Biochemist: Which surface of the target does this antibody Fv cover? The target is a fungal YjgF-like protein.

Target sequence: MSGTSKNQTFNPPGHDTWSPTYSHISSTPISATHKLISFAGQVGGNSTTRHVPGTLGEQVTLALSNVDRCMAAAGATKADIIQIRQYVVNLLPQDPVRAKLYTEWLGDAVKPPSTLIGVQSLAAPELLYEIEVVAVVESGRG

Starting Fv: VH: QVQLVQSGAEVKKPGASVKVSCKAFGYTFTMSVMHWVRQAPGQGLEWVGWIITFNGKTNYAQKFQGRVTMTRDTSISTAYMELSRLRSDDTAVYYCARSGGWLHYWDIWGQGTMVTVSS VL: DIQMTQSPSSVSASVGDRVTIACRASESISNHLNWYQQRPGKAPQLLIYATNRLQSGVPSRFSGSGSGTDFTLTINSLQPEDFATYYCQQYSDVSYTFGGGTKLEIK

Backbone model:
């Protein structure tokens, strides 16, 4: 590994940031054959229109779709995920809406280590859900 | 401390264009969204559109599509709204107002710019 | 676009009175509603966001309530500085729509 900065940051086409303080994707070589991919937390909002749907279910669906977009741009699949963190405003004890949607999204993928926490708030009062993903991919594309 | 200062009043003829400026002070200009809202004399408020100041992406109200262009110059922390093919019912005070990226409320407003369209 | 109907269009009241202003949306907007105050000749100022959350520096005599299609701004114990025009504003879709305003005048 080189001793200089090798971290590369970028955004998926059409999924821009609205702030100069972050990127959606960070790619860092960790060996000759593998890269560590860090993804910014994805919220249930449309980055083009800034629209946030009114329900938790709609926001979870949209946040997971935003994760899919980021992973595709980085050449990652769900099998490459090594860590997930989920943040839910006013998390309910059973949380059936989030749990069903997340389970369906994950599908047959290897089940990564996962953290689920209830939080008081996210970056805006309308935001109800955020998901962070970390992946390791084979070098080549992404 | 935090404030938005707009350019001065304009008088225009029908068919002309107007460009209103909005300069930001006291906060990081590129970490916000700038909205434009107008108010015809004696009437209510009407949203015109917004611009993400960091990347220049815009969203315009359908009524103004094709006539409005919003831009910014990040080196001088200034947003612009240009309205073309002016007509008398475009006579209004035009305000700029800021929000955060996912925030849909506007906590700081400019003082307003009167645009009068008359023959 | 989602239409916002405010009522009344104007109201006369005295210092110390309680005033209630209504805002109705043409379809459900969840809690995606703001209230602004505008003094004559001045820019609007944010009072309440997300239906019932007071902006920093807004006196506690202002309160908001409602959900879905019906929303209310309440001002308890009116002060001289409260005589202004009040606007609701929805942000549930990709555009923003204001109510027609309610002018609060001194009696």
């Amino acid at each position: 590994m080189s001793g200089t900065s090798k971290n590369q940051t970028f955004n998926p086409p059409g999924h821009d940031t609205w702030s100069p303080t972050y990127s959606h994707i960070s790619s860092t070589p960790i060996s000759a054959t593998h890269k560590l991919i860090s993804f910014a937390g994805q919220v249930g909002g449309n980055s083009t229109t800034r629209h946030v749907p009114g329900t938790l279910g709609e926001q979870v669906t949209l946040a997971l779709s935003n994760v899919d977009r980021c992973m595709a741009a980085a050449g990652a699949t769900k099998a490459d995920i090594i860590q997930i963190r989920q943040y839910v405003v006013n998390l309910l004890p059973q949380d059936p809406v989030r749990a069903k949607l997340y389970t369906e999204w994950l599908g047959d993928a290897v089940k990564p280590p996962s953290t689920l926490i209830g939080v008081q708030s996210l970056a805006a009062p309308e935001l109800l859900y955020e998901i962070e993903v970390v992946a390791v991919v084979e070098s080549g594309r992404g | 401390q935090v404030q938005l200062v707009q350019s001065g009043a304009e008088v225009k003829k029908p068919g002309a264009s107007v460009k209103v400026s909005c300069k930001a002070f006291g906060y990081t200009f590129t970490m916000s969204v700038m909205h434009w809202v107008r108010q015809a004399p004696g009437q209510g408020l009407e949203w015109v559109g917004w611009i993400i100041t960091f990347n220049g992406k815009t969203n315009y109200a359908q009524k103004f599509q094709g006539r409005v262009t919003m831009t910014r110059d990040t080196s001088i922390s200034t947003a612009y709204m240009e309205l073309s093919r002016l007509r008398s019912d475009d006579t209004a005070v035009y305000y700029c107002a800021r929000s955060g990226g996912w925030l849909h409320y506007w906590d700081i407003w400019g003082q307003g710019t009167m645009v009068t369209v008359s023959s | 676009d989602i239409q916002m109907t405010q009522s009344p269009s104007s109201v006369s009241a005295s210092v110390g009175d309680r005033v209630t202003i209504a805002c109705r949306a043409s379809e459900s907007i969840s809690n995606h509603l703001n209230w602004y105050q505008q003094r004559p000749g001045k820019a609007p100022q944010l009072l309440i966001y997300a239906t019932n959350r007071l902006q920093s520096g807004v006196p506690s005599r202002f309160s908001g309530s409602g959900s879905g299609t019906d929303f209310t701004l309440t001002i308890n114990s009116l002060q001289p500085e409260d005589f202004a025009t009040y606007y609701c504003q929805q942000y549930s879709d990709v555009s923003y729509t204001f109510g027609g305003g309610t002018k609060l005048e001194i009696k």

Structural biologist: It covers a patch of loops, around target Asp16 to Thr21, Val43 to Val52 and Ala124 to Leu127. Numbering is sequential along each chain, not by an antibody scheme. All structures and effects on binding here are computed, not measured. Each variant is compared with the reference, meaning the best design so far.

Biochemist: What would you anticipate from heavy-chain p.Phe54Leu and p.Asn55Arg with light-chain p.Arg53Lys?

Structural biologist: A decline in predicted binding. Heavy-chain Leu54 keeps target Ser19 and Pro20 but loses Trp18. Heavy-chain Arg55 hydrogen-bonds to target Thr17, whose backbone the asparagine bound, and touches Asp16, while light-chain Lys53 settles against target Pro125. Losing the aromatic ring may be the cost, but the mutations come together.

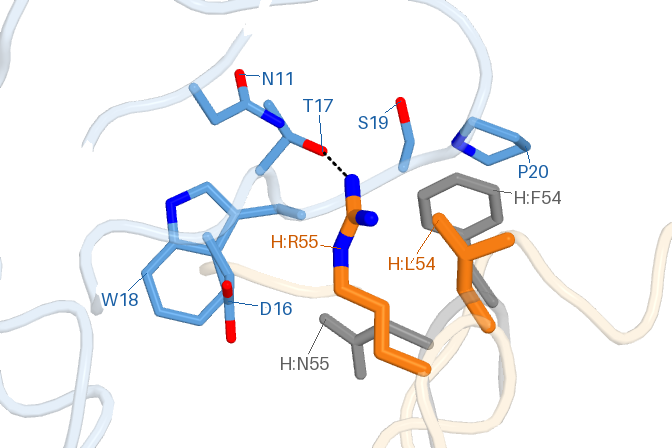
Heavy-chain p.Phe54Leu and p.Asn55Arg near target Asp16 to Pro20, with old side chains gray, new ones orange and target residues blue. Each close-up shows one of several predicted models, with close polar atoms joined by dashes; the text counts only contacts that most of the models share.

Biochemist: Would light-chain p.Ser92His give me a better binder?

Structural biologist: No, an equivalent one is predicted. Both residues hydrogen-bond to target His51 through their own backbone, so the side chain probably matters little. Light-chain His32 loses contact with target Glu126 without evident penalty.

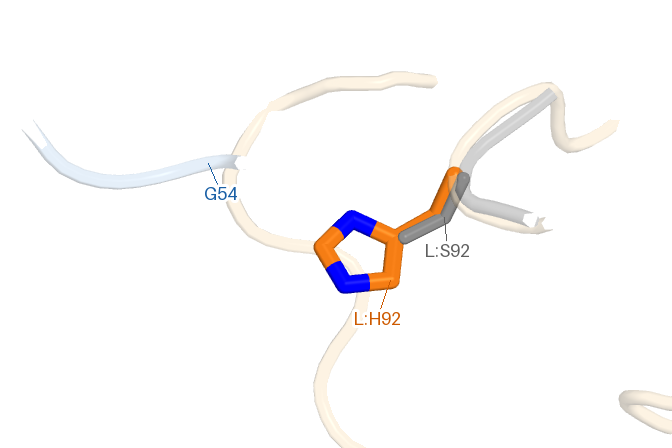
Light-chain p.Ser92His with target Gly54.

Biochemist: Suppose light-chain p.Tyr49Ile were introduced. What would happen?

Structural biologist: Probably little change in modelled binding. This framework tyrosine rests against target Pro125, whereas isoleucine makes no lasting contact, so that packing seems dispensable.

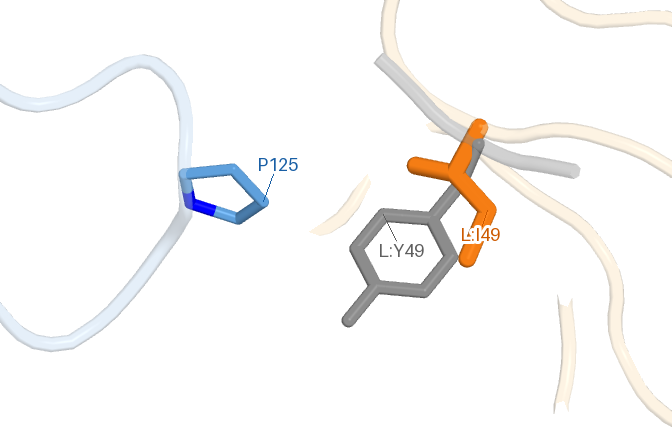
Light-chain p.Tyr49Ile with target Pro125.

Biochemist: I need to at least match the reference. Does heavy-chain p.Leu103Lys and p.His104Glu plus light-chain p.Tyr49Trp clear that bar?

Structural biologist: No, it is predicted to fall far short. In the reference, heavy-chain Leu103 and His104 hydrogen-bond with target Arg50, the leucine touches target Ala124, and light-chain Tyr49 meets target Pro125. The variant cannot be placed reliably, so its contacts are unknown. New charges in a closely packed CDR-H3 could be costly, though no single mutation can be blamed.

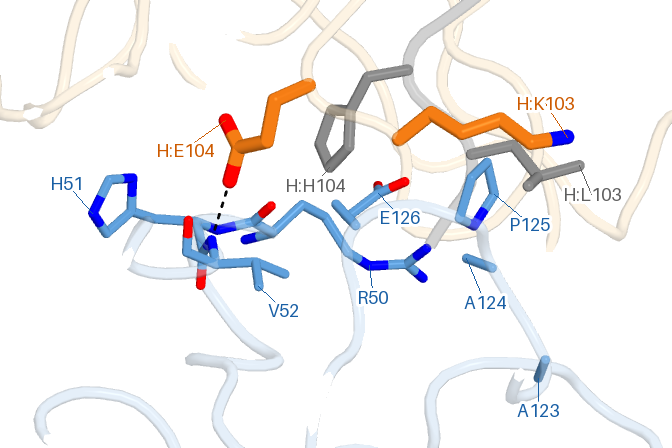
Heavy-chain p.Leu103Lys and p.His104Glu with target Arg50 to Val52 and Ala123 to Glu126.

Biochemist: Is binding preserved, improved or reduced following heavy-chain p.Phe54Thr?

Structural biologist: Greatly reduced, by prediction. The phenylalanine in CDR-H2 lies across target Trp18, Ser19 and Pro20, and with threonine no dependable arrangement emerges. This mutation stands alone, and I infer that a small polar side chain cannot replace the ring's broad nonpolar face.

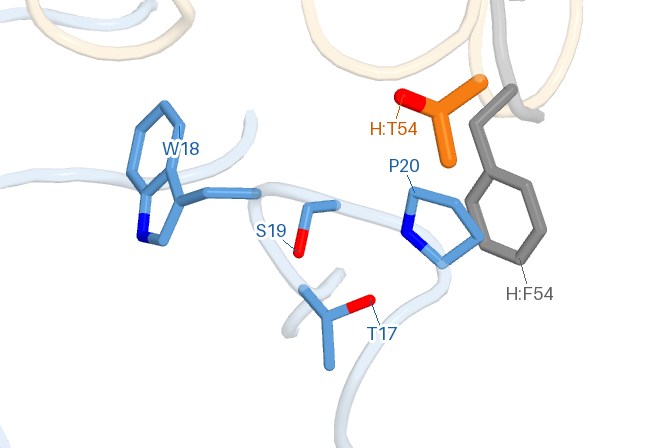
Heavy-chain p.Phe54Thr with target Thr17 to Pro20.

Biochemist: If the binder carried heavy-chain p.Phe54Leu and p.Ser99Asp with light-chain p.Asp93Ser, would you expect stronger binding?

Structural biologist: No, it is expected to weaken sharply. The mutations remove that same ring, a serine that hydrogen-bonds to target Arg50, and an aspartate that only grazes target His51. An aspartate near arginine sounds attractive, but the complex is too uncertain to show a salt bridge or to reveal which change hurts.

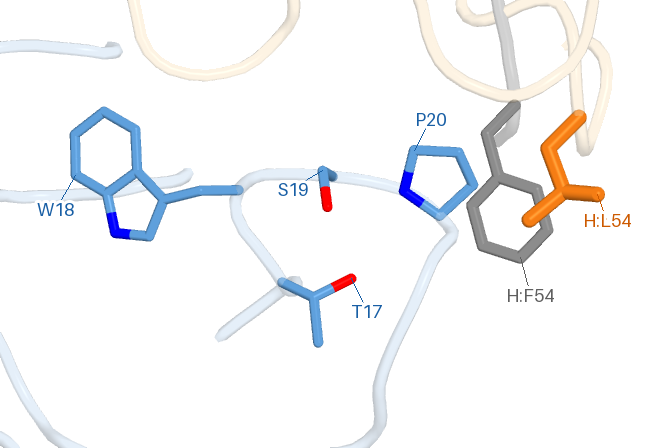
Heavy-chain p.Phe54Leu with target Thr17 to Pro20.

Biochemist: What outcome would you anticipate for light-chain p.Ser30Pro?

Structural biologist: A predicted improvement, and this variant becomes the reference. Serine hardly reaches target Gly54, while proline sits against it. Glycine leaves its backbone accessible to a compact ring, and proline may also stiffen CDR-L1. The gain comes although heavy-chain Ser99 loses its hydrogen bond to target Arg50.

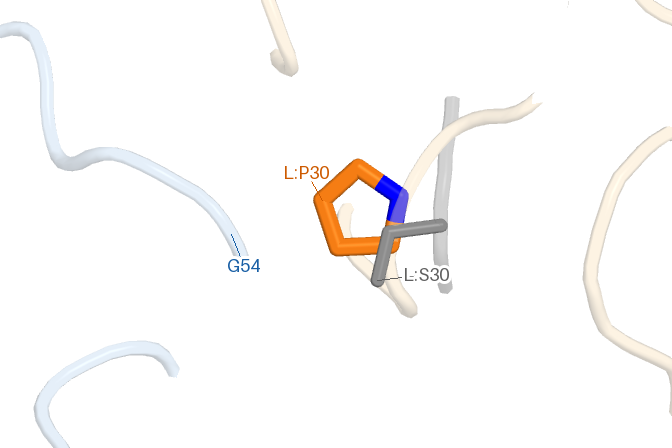
Light-chain p.Ser30Pro with target Gly54.

Biochemist: Would ordering light-chain p.Ser92Gly give me a better binder than I have now?

Structural biologist: No, it is computed to be equivalent. The backbone hydrogen bond to target His51 fades, while light-chain Val94 gains contact with that histidine, perhaps compensating.

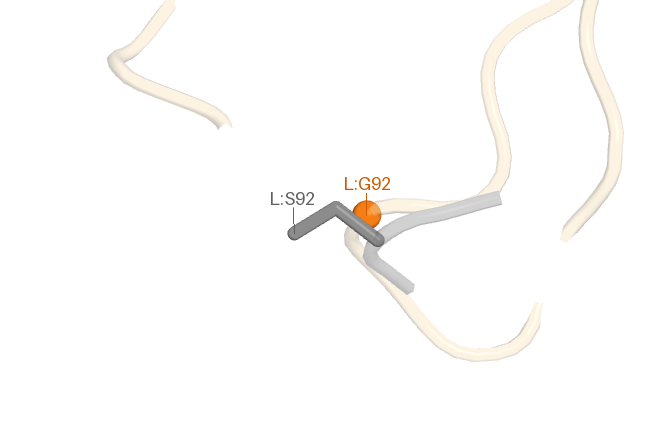
Light-chain p.Ser92Gly, with no target residue near enough to draw.

Biochemist: Suppose the mutation were light-chain p.Tyr91Val. What happens to binding?

Structural biologist: It is predicted to weaken. Tyrosine lies against target Glu126, and valine holds no stable contact. CDR-H3 contacts shift too: heavy-chain Leu103 trades packing on target Ala124 for Arg50, and heavy-chain His104 leaves Arg50 for Glu126. The tyrosine may therefore help position that loop.

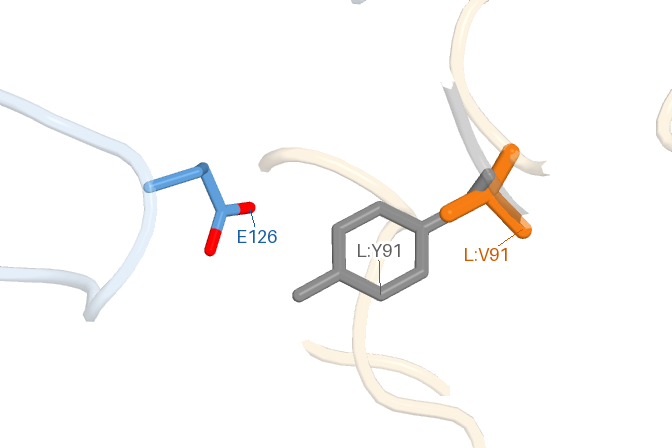
Light-chain p.Tyr91Val with target Glu126.

Biochemist: Is light-chain p.Val94Tyr at least as good as the reference?

Structural biologist: Yes, it matches it in the predictions. Tyrosine keeps the valine's contact with target Thr49 and also reaches His51, but the added contact brings no clear benefit, so valine stays.

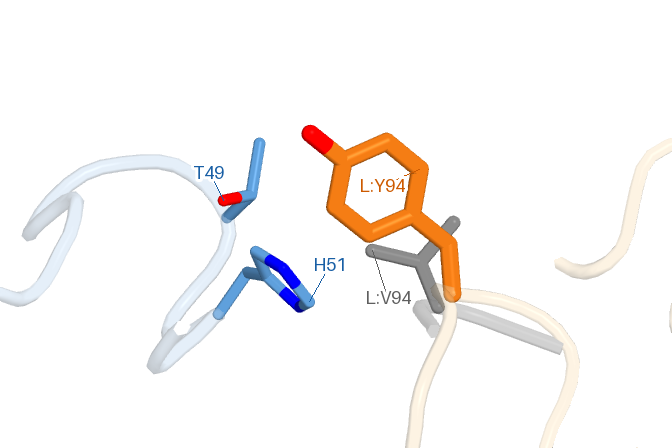
Light-chain p.Val94Tyr with target Thr49 and His51.

Biochemist: Does heavy-chain p.Lys57Tyr preserve, improve or reduce binding?

Structural biologist: Predicted binding is preserved. Lysine forms a salt bridge with target Asp16, which tyrosine merely brushes. Salt bridges often contribute little when water competes for the charges, and that may apply here.

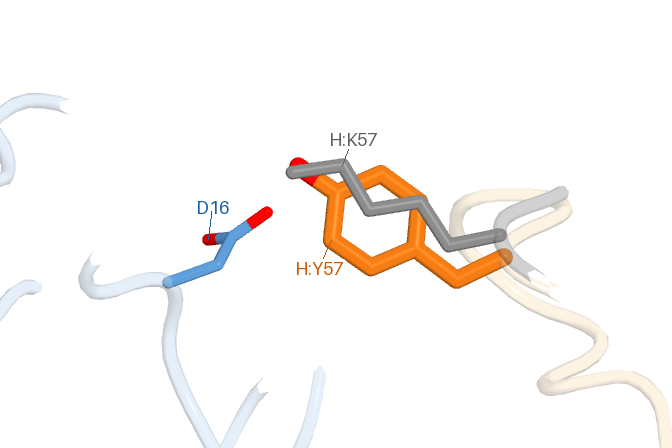
Heavy-chain p.Lys57Tyr with target Asp16.

Biochemist: With heavy-chain p.Val33Ala and p.Phe54Tyr plus light-chain p.Tyr49Phe, would modelled binding get stronger?

Structural biologist: No, it is expected to stay about the same, and the reference is unchanged. Heavy-chain Ala33 gives up a marginal contact with target Arg50. Heavy-chain Tyr54 keeps target Ser19 and Pro20, loses Trp18 and adds hydrogen bonding to Thr17. Light-chain Phe49 still covers target Pro125. This fits a preference for an aromatic ring at heavy-chain position 54, although opposing effects could cancel.

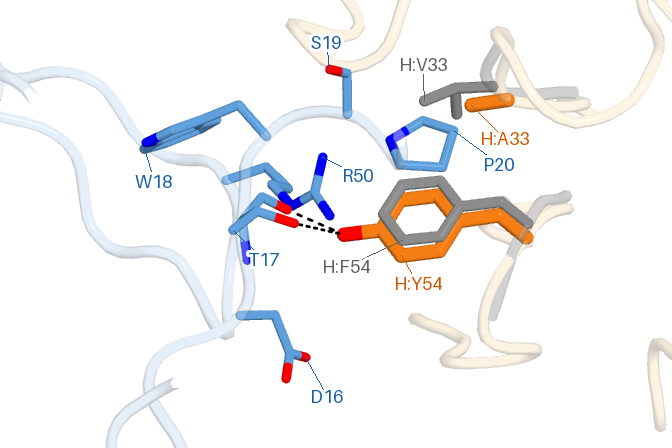
Heavy-chain p.Phe54Tyr and p.Val33Ala with target Asp16 to Pro20 and Arg50.

Biochemist: If you tried heavy-chain p.Trp102Phe, what would you anticipate?

Structural biologist: An improvement in computed binding, making this the reference. Both rings contact target Trp18 and Leu127, but phenylalanine meets Ala123 instead of Val43. Light-chain Val94 also loses target Thr49. The smaller ring may sit more comfortably in this version of the loop, though the contacts do not clearly explain the gain.

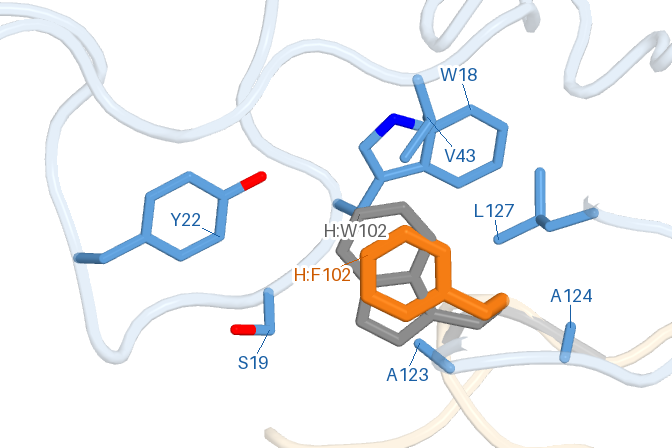
Heavy-chain p.Trp102Phe with target Trp18, Val43, Ala123 and Leu127.

Biochemist: Would heavy-chain p.Met34Ile, p.Gly101Val and p.Phe102Trp together give me a better binder?

Structural biologist: Yes, a better one is predicted, and all three carry forward. Heavy-chain Val101 keeps the glycine's backbone hydrogen bond to target Arg50 and adds packing against Trp18 and Ser19. Restored heavy-chain Trp102 retains the phenylalanine's partners and adds target Tyr22 and Val43. Heavy-chain position 34 has no persistent target contact either way, and light-chain Tyr96 gains a hydrogen bond to target Arg50. Valine and tryptophan may fill the nonpolar patch jointly, but no variant separates the three contributions.

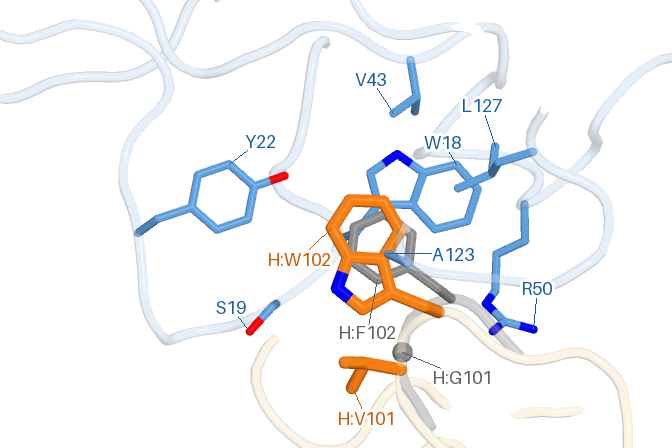
Heavy-chain p.Phe102Trp and p.Gly101Val with target Trp18, Ser19, Tyr22, Val43, Arg50, Ala123 and Leu127.

Biochemist: Suppose heavy-chain p.Leu103Ser were introduced. What would happen?

Structural biologist: Predicted binding weakens greatly. Leucine packs against target Ala124 and hydrogen-bonds through its backbone to Arg50, whereas serine only skims these residues, Pro125 and Glu126. Heavy-chain Val101 loses target Ser19, and heavy-chain Trp102 loses target Tyr22 and Ala123. New contacts from heavy-chain Ile52, Asn55 and Ser99 do not make up for it. The leucine's nonpolar bulk probably keeps CDR-H3 seated.

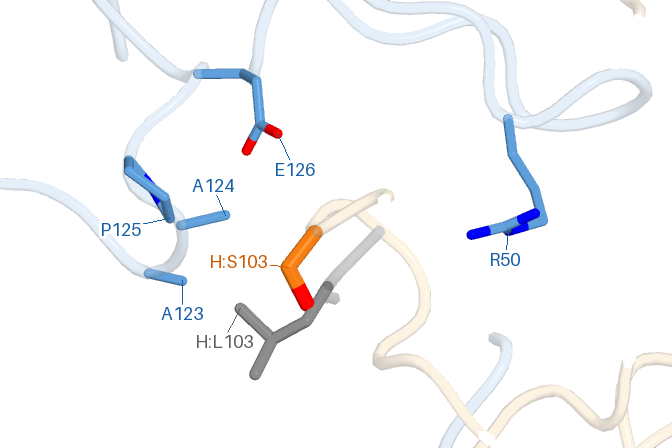
Heavy-chain p.Leu103Ser with target Arg50 and Ala123 to Glu126.

Biochemist: Which design ranks best overall?

Structural biologist: The one with light-chain p.Ser30Pro and heavy-chain p.Met34Ile and p.Gly101Val, with heavy-chain Trp102 as at the start. It is predicted to bind far better than the starting Fv, and its interface is modelled with confidence.

Its sequence: VH: QVQLVQSGAEVKKPGASVKVSCKAFGYTFTMSVIHWVRQAPGQGLEWVGWIITFNGKTNYAQKFQGRVTMTRDTSISTAYMELSRLRSDDTAVYYCARSGVWLHYWDIWGQGTMVTVSS VL: DIQMTQSPSSVSASVGDRVTIACRASESIPNHLNWYQQRPGKAPQLLIYATNRLQSGVPSRFSGSGSGTDFTLTINSLQPEDFATYYCQQYSDVSYTFGGGTKLEIK

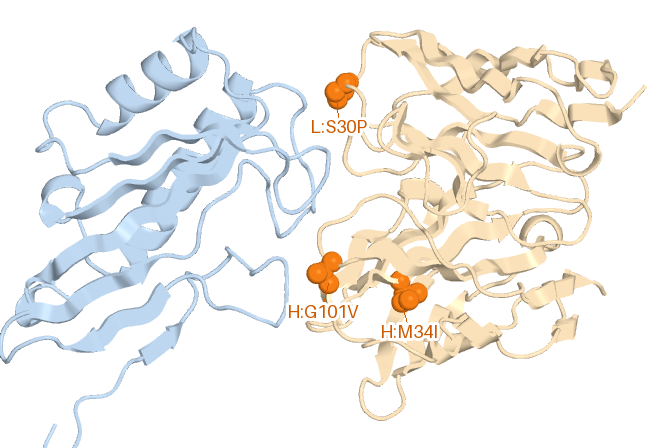
The whole final complex, with the target pale blue, the binder pale orange and side chains that differ from the start as orange spheres.

Biochemist: So what does this target want from a binder?

Structural biologist: The predictions favor a nonpolar CDR-H3 core, with heavy-chain Val101, Trp102 and Leu103 covering the patch around target Trp18, Ala124 and Leu127 while hydrogen bonds hold Arg50. The best ring at heavy-chain position 102 may depend on context: phenylalanine ranks higher beside Gly101, but the best design has tryptophan beside Val101. Around that core, they favor an aromatic residue at heavy-chain position 54 against target Pro20, light-chain Tyr91 at target Glu126, and light-chain Pro30 at target Gly54.

Light-chain positions 49, 92 and 94 and heavy-chain position 57 tolerate the single mutations tried. The predictions argue against small polar residues at heavy-chain positions 54 and 103, against shrinking light-chain Tyr91 and, less certainly, against charges at heavy-chain positions 103 and 104.